# Editing a nanobody against an ascorbate-specific EIIA protein

The target is the EIIA component of an ascorbate-specific phosphotransferase system from Fusobacteriales, or possibly one domain of it.

Target sequence: MLEKILEGNIQIMDSVSDWKESIRITGKPLLEKNIITENYIKAMIESIEKIGFYVILRENLAMPHARPEDGTLGTGVSLLKLNEPVYYGDSKVQLIFVLATKDANSHLETLMQLMELFQDDESIEKLINSKDYDEILEIIKKY

Starting nanobody (VHH): QVQLQESGGGLVQPGGSLRLSCAASGTNVRKNNLGWYRQAPGKERELVASILPFDFTYYAESVEGRFTISRDNVKNTLYLQMNSLKPEDTAMYYCRDIRSGSWGQGTQVTVSS

Predicted structure:
């Protein structure tokens, strides 16, 4: 269930300064819970700087991630919802999901649940327009 | 309704290769979670490989590096390229649309000298 893995890892903010800050902020709950290391955050940013904004999966949504060897200590997902978009290059992003996996085999169910959410246009629109934590929870409970 | 038809199985020597195909209808291979499962005699079906939207892939540890899952969105077809086949890969191979839970009828792969 996405609700369980996202518990305590959802943040709502008006705006952030740039895409790098959006990743640091989104990763912070996972860092505080010892699910990732500082190097994992660094690796996500460096990958984007080197390769580009491949992390944009659809309009308004990015999912930064790196490899487990870059610094995952467990499995987790965190969400930052922005009221005002941040730009990843020329693309507006209001939903940032940071994904950390301990290994690929143990997290297929979580990836499937995320992909179902990411493909549901109605749910994504509702997330973007959500006013508070409870509204976001109601949406992710469907998955 | 979802319909899945596997093909490409057969008898092959150890170290050989086969490519399995799964023609799909009633589901969209680009947008849905589809996968290949296998069932050896006397065992339960196990997930071998899956492909998710946005080109995320999963492989069972026993086949990683040897098997490659792919899809052709125009033909609405899922593929499994199996290289360096071993006797322990012998099984009935099934295509599955994970969202709907639908299964194909299977195609037999036998790896024997």
């Amino acid at each position: 269930m996405l609700e369980k893995i996202l518990e305590g890892n959802i943040q709502i903010m008006d705006s952030v300064s740039d895409w790098k800050e959006s990743i640091r902020i989104t990763g912070k709950p996972l860092l505080e819970k010892n699910i990732i290391t500082e190097n994992y955050i660094k690796a996500m940013i460096e990958s984007i700087e080197k390769i580009g904004f491949y992390v944009i999966l659809r309009e308004n949504l990015a999912m930064p991630h790196a490899r487990p060897e870059d610094g995952t200590l467990g499995t987790g997902v965190s969400l930052l919802k922005l009221n005002e978009p941040v730009y990843y290059g020329d693309s507006k992003v209001q939903l940032i999901f940071v994904l950390a996996t301990k290994d690929a085999n143990s997290h297929l169910e979580t990836l499937m649940q995320l992909m179902e959410l990411f493909q549901d246009d109605e749910s994504i629109e509702k997330l973007i327009n959500s006013k508070d934590y409870d509204e976001i929870l109601e949406i992710i409970k469907k998955y | 309704q979802v319909q899945l038809q596997e093909s490409g199985g057969g008898l092959v020597q150890p170290g050989g290769s086969l490519r399995l195909s799964c023609a799909a209808s009633g589901t969209n291979v680009r947008k849905n979670n589809l996968g290949w499962y296998r069932q050896a005699p006397g065992k339960e079906r196990e997930l071998v490989a899956s492909i998710l939207p946005f080109d995320f892939t999963y492989y069972a540890e026993s086949v990683e590096g040897r098997f490659t899952i792919s899809r052709d969105n125009v033909k609405n077809t899922l593929y499994l390229q199996m290289n360096s086949l071993k006797p322990e890969d012998t099984a009935m191979y099934y295509c599955r649309d994970i969202r709907s839970g639908s299964w194909g009828q299977g195609t037999q792969v036998t790896v024997s000298s």

The site is largely hydrophobic, combining the target's helical residues Leu108, Leu111, Met112, Met115, Phe118 and Gln119 with loop residues including Leu57, Met63, His65 and Ala104. The starting binder meets it mainly through CDR2. Numbering runs sequentially along each chain and follows no antibody scheme.

All structures and outcomes here come from computation, not measurement. Each candidate is built on and compared with the current lead, initially the starting nanobody.

## Y58M+I98L

Problem: The binder's Tyr58 (CDR2) touches the target's Ala104, Asn105 and Leu108, and Ile98 (CDR3) touches Met112. Is it true that Y58M+I98L would leave predicted binding unaffected?

Solution: No, predicted binding rises, and this becomes the current lead. Met58 meets Ala104 and Leu111, Leu98 adds Leu108, and the binder's Leu52 loses Met112. The new side chains may fit these hydrophobic residues better, though this candidate cannot separate their effects.

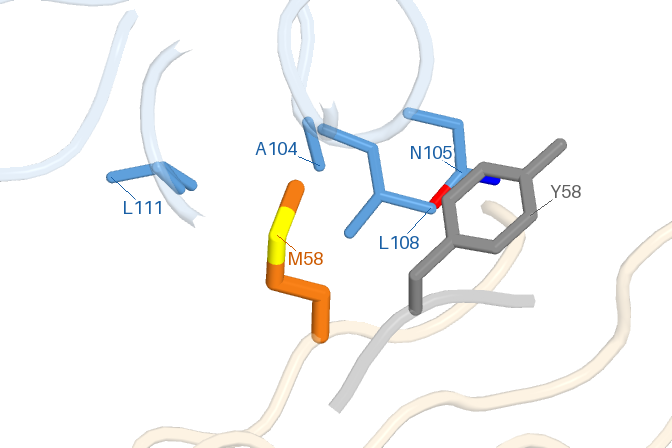
Y58M, with the old side chain gray, the new one orange and target Ala104, Asn105, Leu108 and Leu111 blue. In every panel, a dashed line is a polar contact in that particular model; the description keeps to bonds found in a majority of the models.

## P53A

Problem: The binder's Pro53 (CDR2) rests against the target's Met115 and Gln119. Does P53A favour or disfavour predicted binding?

Solution: It favours it, and the edit joins the current lead. Alanine keeps both partners, so the contacts offer no explanation. Removing the proline ring may let the loop settle more comfortably.

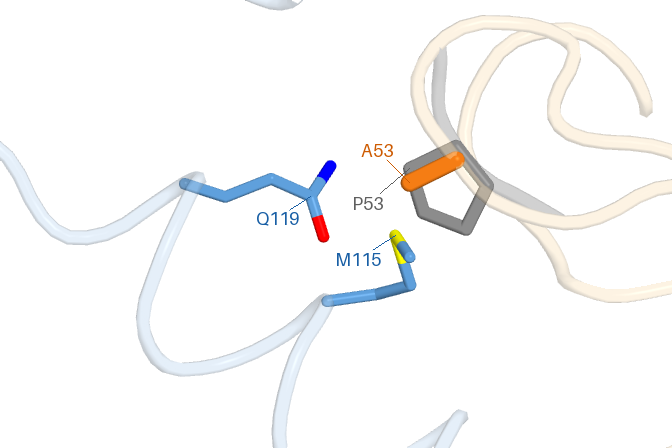
P53A beside target Met115 and Gln119.

## K31T

Problem: The binder's Lys31 (CDR1) now only grazes the target's Gln119. Should K31T go into affinity maturation?

Solution: It is optional; predicted binding seems unaffected, and the current lead stands. Threonine also just brushes Gln119, suggesting that this peripheral side chain contributes little.

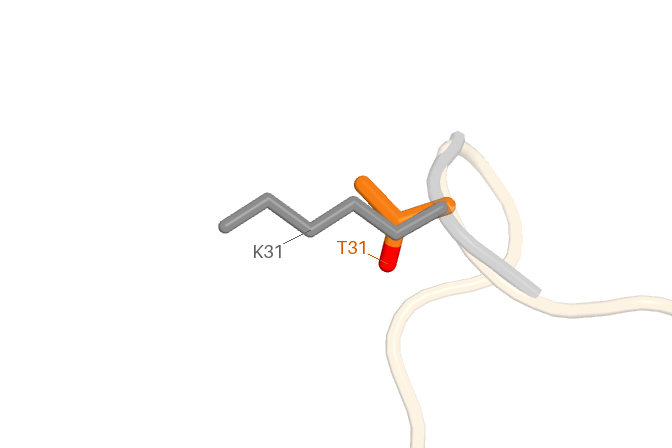
K31T, with no target residue near enough to draw.

## L98P

Problem: The binder's Leu98 lies against the target's Leu108 and Met112. Would L98P help or hurt the modelled interaction?

Solution: Neither, really, so leucine stays. Proline keeps both contacts, while the binder's Arg99 gains contact with Met112 and a salt bridge to the target's Glu109. Either nonpolar residue seems adequate, and the added contacts bring no evident benefit.

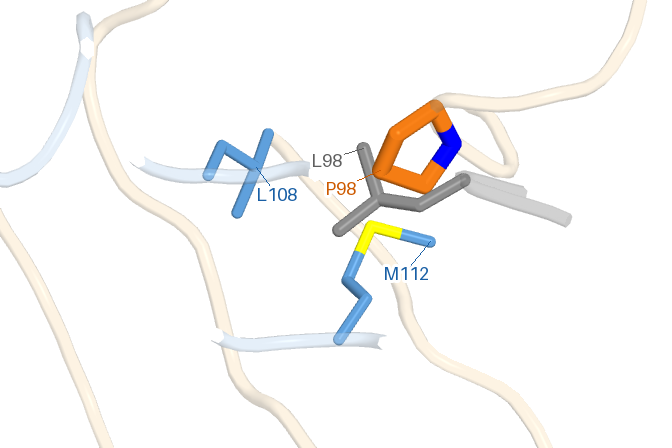
L98P beside target Leu108 and Met112.

## S50R+A53L

Problem: In CDR2, the binder's Ser50 skims the target's Leu108, and Ala53 touches Met115 and Gln119. Suppose S50R+A53L were present. Would this be a poorer binder in the predictions?

Solution: Yes, a far poorer one, and the pair is dropped. No reliable bound arrangement emerges. Both edits add bulk, and arginine brings charge near a leucine, so either could disrupt the fit.

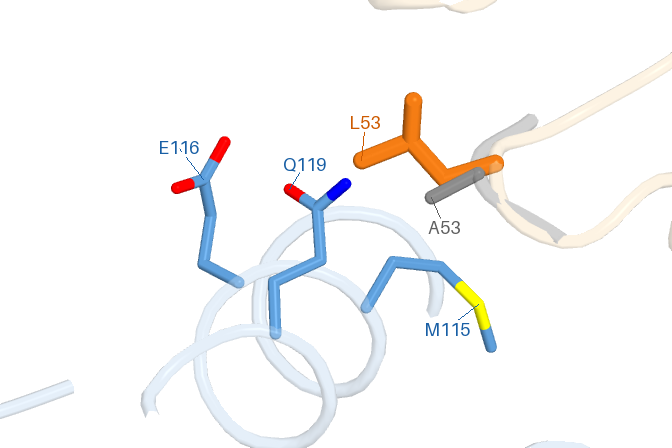
A53L beside target Met115, Glu116 and Gln119.

## N33T+F54M

Problem: The binder's Asn33 (CDR1) touches the target's Met112, and Phe54 (CDR2) contacts Leu57, Met115, Phe118 and Gln119. Is N33T+F54M predicted to be beneficial, detrimental or neutral?

Solution: Detrimental, so it is set aside. The binder docks differently, with Thr33 grazing Leu57 and Met115, and Met54 grazing the target's Ile51 and Tyr54. Losing the aromatic ring may remove an anchor, but N33T could also contribute.

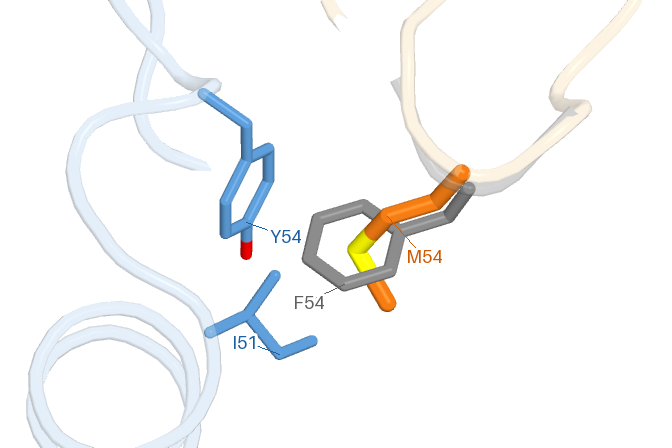
F54M near target Ile51 and Tyr54, with the old binder overlaid on the candidate's pose.

## M58K

Problem: The binder's Met58 sits against the target's Ala104 and Leu111. Is it true that M58K would leave predicted binding unaffected?

Solution: No, predicted binding drops, and methionine stays. Lysine only brushes Thr101, Ala104 and Leu111, and the binder's Leu47 loses contact with the target's Asn105. Lysine is similarly flexible, but its charged tip probably suits this nonpolar spot poorly.

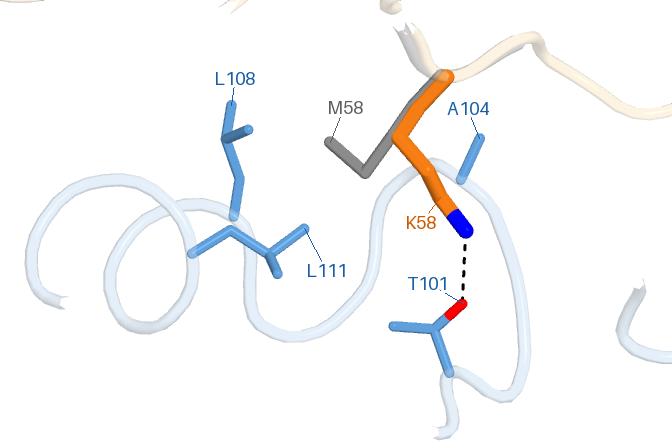
M58K among target Thr101, Ala104, Leu108 and Leu111.

## M58Y

Problem: M58Y restores the binder's original tyrosine where Met58 meets the target's Ala104 and Leu111. Does it favour or disfavour predicted binding?

Solution: It disfavours it, and the current lead is unchanged. Tyrosine touches Ala104 but misses Leu111. This single reversal shows that Met58 matters in its own right, probably because a flexible, uncharged chain can settle against Leu111.

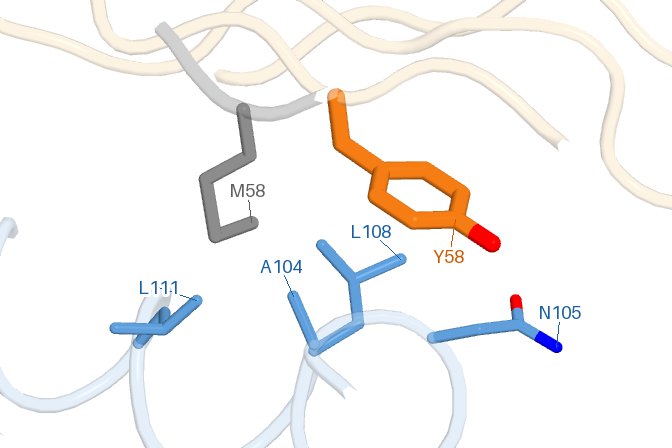
M58Y among target Ala104, Asn105, Leu108 and Leu111.

## Y59I

Problem: The binder's Tyr59 (CDR2) makes no lasting contact with the target. Should Y59I go into affinity maturation?

Solution: It is optional, as predicted binding hardly moves, and Tyr59 is retained. Isoleucine makes only glancing contact with the target's Ala104, apparently too little to matter.

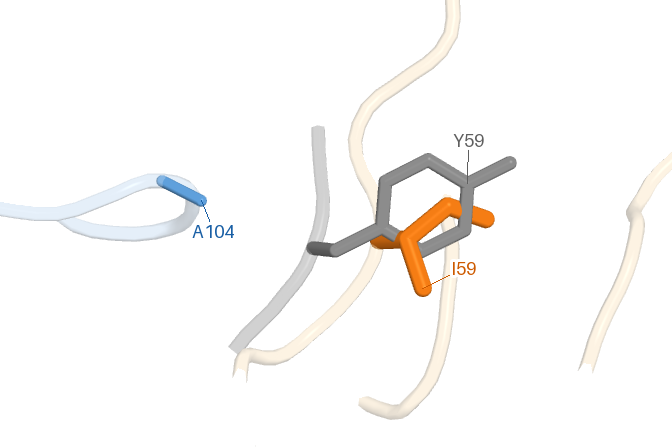
Y59I near target Ala104.

## A53R+F56S

Problem: The binder's Ala53 touches the target's Met115 and Gln119, and Phe56 (CDR2) now contacts Met63, His65 and Leu99. Would A53R+F56S help or hurt the modelled interaction?

Solution: It hurts badly and is discarded. The binder has no dependable placement. Arginine may crowd the helix, while serine probably leaves a hydrophobic patch uncovered; their shares of the loss are unknown.

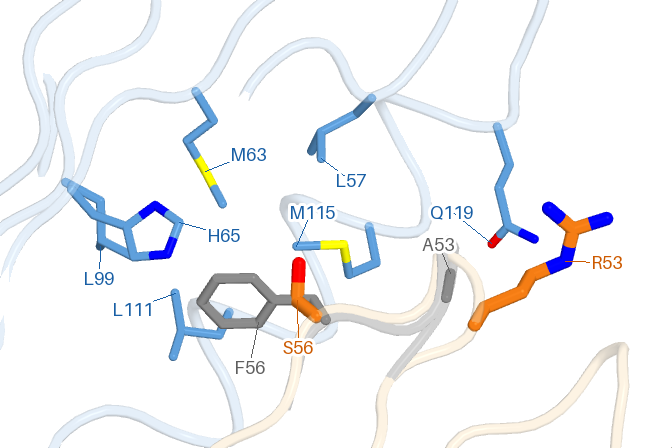
A53R+F56S overlaid on the earlier pose, near target Met63, His65, Leu99, Met115 and Gln119.

## L52M

Problem: The binder's Leu52 (CDR2) presses against the target's Leu111 and Met115. With L52M, would it be a poorer binder in the predictions?

Solution: No, about as good as before, and Leu52 remains. Methionine keeps both partners, and the binder's Phe54 picks up the target's Arg58. A similarly sized hydrophobic side chain seems to do the same job.

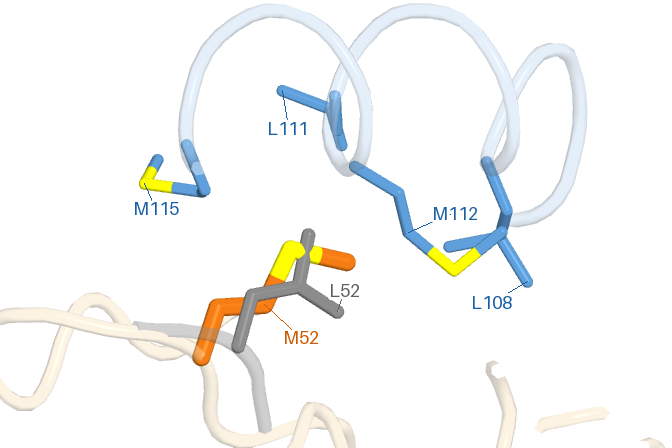
L52M among target Leu108, Leu111, Met112 and Met115.

## L52R+Y59V

Problem: The binder's Leu52 contacts the target's Leu111 and Met115, while Tyr59 has no steady partner. Is L52R+Y59V predicted to be beneficial, detrimental or neutral?

Solution: Strongly detrimental, so neither edit is kept. The prediction yields no convincing complex. Since position 59 tolerates isoleucine, the likelier cause is arginine's charge among hydrophobic helix residues, though neither edit is tested alone.

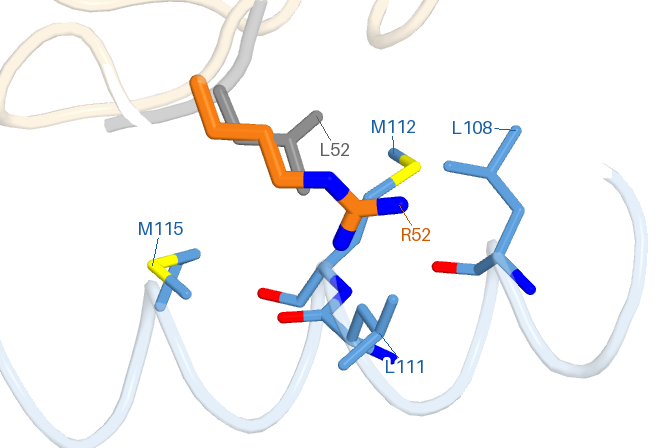
L52R overlaid on the earlier pose, among target Leu108, Leu111, Met112 and Met115.

## F56M

Problem: The binder's Phe56 covers the target's Met63, His65 and Leu99. Is it true that F56M would leave predicted binding unaffected?

Solution: Yes, essentially unaffected, and the current lead keeps Phe56. Methionine holds Met63 and trades His65 and Leu99 for Met115. Hydrophobic bulk appears to suffice here, even without a ring.

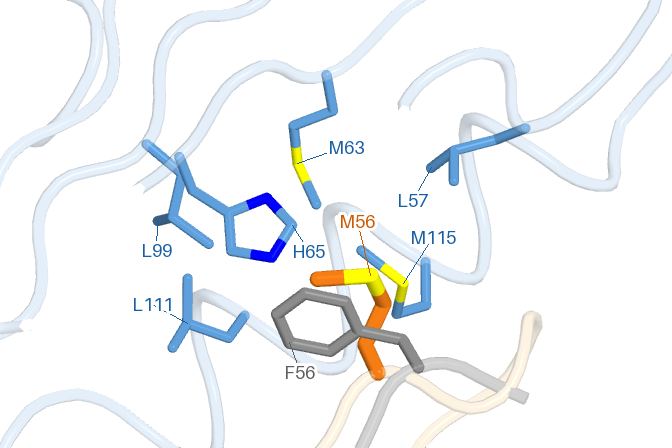
F56M near target Met63, His65, Leu99 and Met115.

## V29I

Problem: The binder's Val29 (CDR1) has no persistent target contact. Does V29I favour or disfavour predicted binding?

Solution: It favours it, and this candidate becomes the current lead. Ile29 also lacks a steady partner. Elsewhere, Phe56 gains the target's Thr101, Ala53 loses Gln119, and the binder's framework Glu64 approaches the like-charged target Glu69. These mixed changes do not clearly explain the gain, which may come indirectly from loop packing.

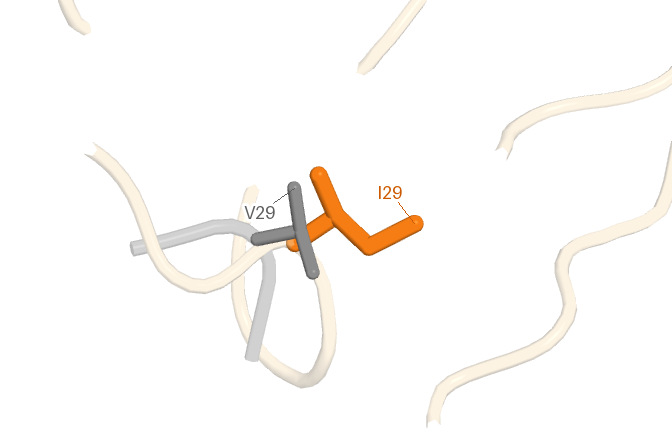
V29I, with no target residue close enough to show.

## N33L+F56E

Problem: The binder's Asn33 touches the target's Met112, and Phe56 contacts Met63, His65, Leu99 and Thr101. Should N33L+F56E go into affinity maturation?

Solution: No; it seems to undermine predicted binding severely. The pose changes, with Leu33 against Leu57 and Met115, and Glu56 merely skimming the target's His65, Ala66, Arg67 and Pro68. A carboxylate probably suits Phe56's patch poorly, although N33L may share responsibility.

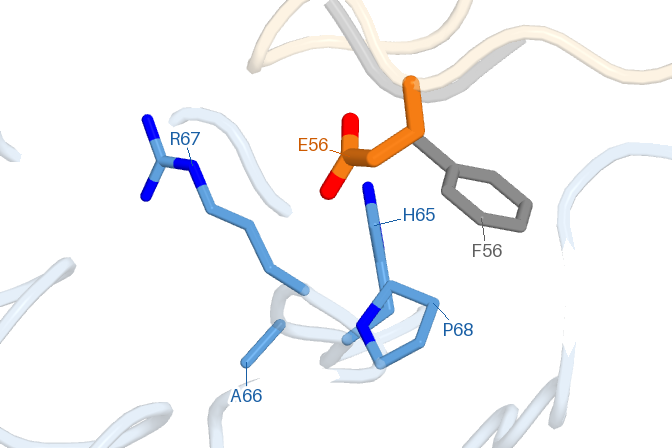
F56E near target His65, Ala66, Arg67 and Pro68, with the old binder overlaid on the candidate's pose.

## A53P+F54R

Problem: The binder's Ala53 touches the target's Met115, and Phe54 contacts Leu57, Met115, Phe118 and Gln119. Would A53P+F54R help or hurt the modelled interaction?

Solution: It hurts greatly and is dropped. No trustworthy pose is found. Earlier designs dock with Pro53, so putting a charge in Phe54's hydrophobic surroundings is probably the larger problem.

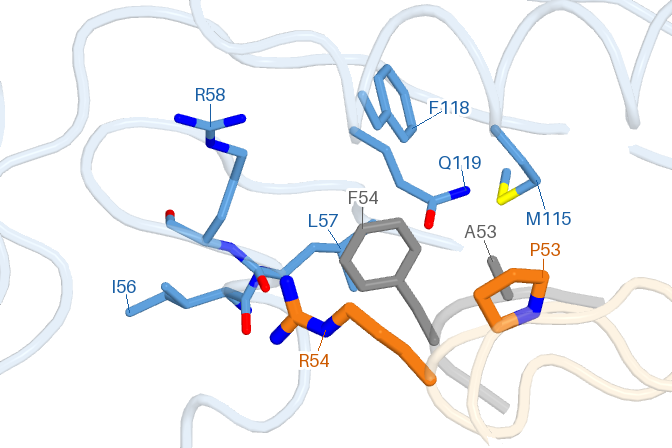
A53P+F54R overlaid on the earlier pose, near target Leu57, Met115, Phe118 and Gln119.

## F54N+F56T

Problem: The binder's Phe54 meets the target's Leu57, Met115, Phe118 and Gln119, while Phe56 meets Met63, His65, Leu99 and Thr101. With F54N+F56T, would it be a poorer binder in the predictions?

Solution: Yes, much poorer, so both phenylalanines stay. The binding arrangement becomes uncertain. Two smaller polar side chains presumably cannot replace the hydrophobic surface that the rings bury.

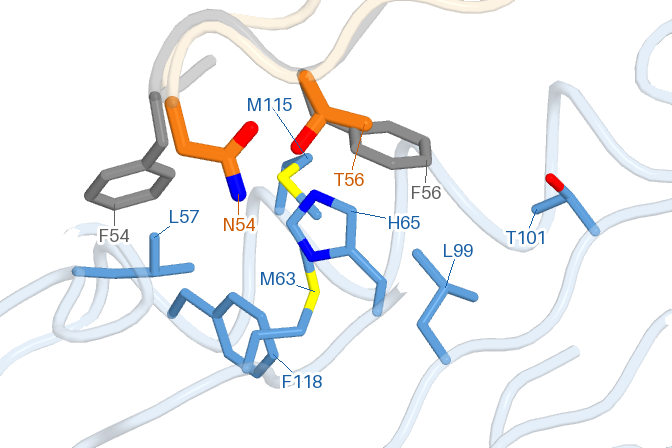
F54N+F56T overlaid on the earlier pose, near target Leu57, Met63, His65, Leu99 and Phe118.

## K31Q+N32K

Problem: In CDR1, the binder's Lys31 grazes the target's Gln119, and Asn32 has no steady contact. Is K31Q+N32K predicted to be beneficial, detrimental or neutral?

Solution: Beneficial, and both edits enter the current lead. Gln31 still only grazes Gln119, and Lys32 has no steady partner, but the binder's Arg99 forms a salt bridge with the target's Glu116. That may explain the gain, although the bridge to Glu109 seen with L98P brings none. Neither edit can be credited alone.

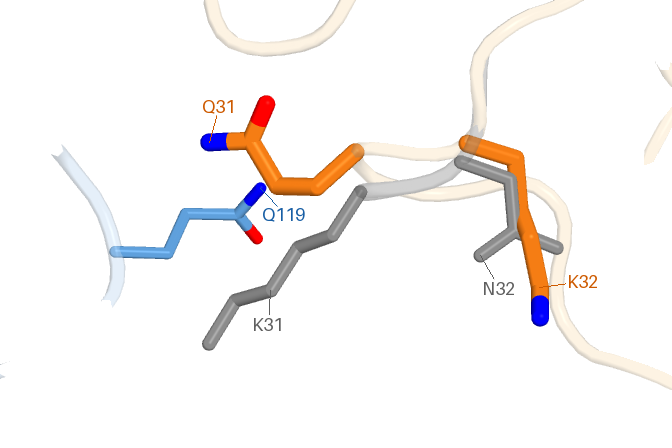
K31Q+N32K near target Gln119.

## The resulting design

The best design carries V29I+K31Q+N32K+P53A+Y58M+I98L. Its predicted binding is far better than the starting nanobody's, and its interface is modelled with confidence.

Final sequence: QVQLQESGGGLVQPGGSLRLSCAASGTNIRQKNLGWYRQAPGKERELVASILAFDFTMYAESVEGRFTISRDNVKNTLYLQMNSLKPEDTAMYYCRDLRSGSWGQGTQVTVSS

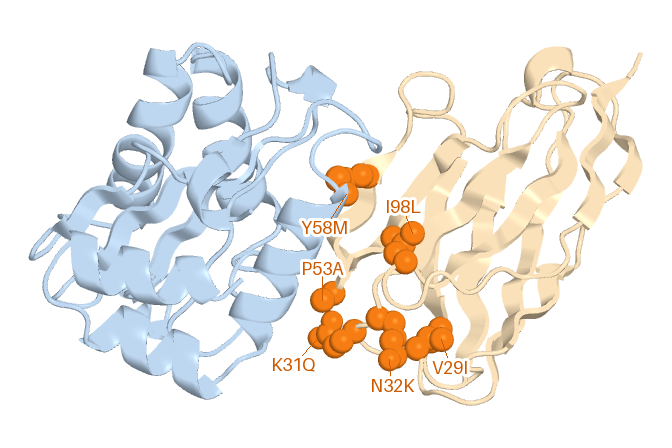
The final complex, with the target pale blue, the binder pale orange and side chains that differ from the start as orange spheres.

## What this target wants from a binder

The predictions favour a hydrophobic CDR2 face. Binder position 52 takes leucine or methionine against the target's Leu111 and Met115. Position 54 does best with phenylalanine against Leu57, Met115, Phe118 and Gln119, although every replacement comes paired with another edit. Position 56 takes phenylalanine or methionine near Met63. Position 58 prefers methionine, which reaches Leu111, over tyrosine or lysine, and position 53 prefers a small alanine beside Met115.

Around this core, leucine or proline at binder position 98 covers the target's Leu108 and Met112. The binder's Asn33 and Arg99 also touch Met112, and Arg99 pairs with Glu116. Ile29 and the Gln31 and Lys32 pair are favoured too, apparently through indirect effects.

The predictions argue against charge at binder positions 52, 54, 56 and 58, and against small polar residues at 54 and 56. Extra bulk at 50 or 53 and changes to Asn33 also look risky. Apart from M58K, these warnings rest on paired edits, so the blame for each position remains an inference.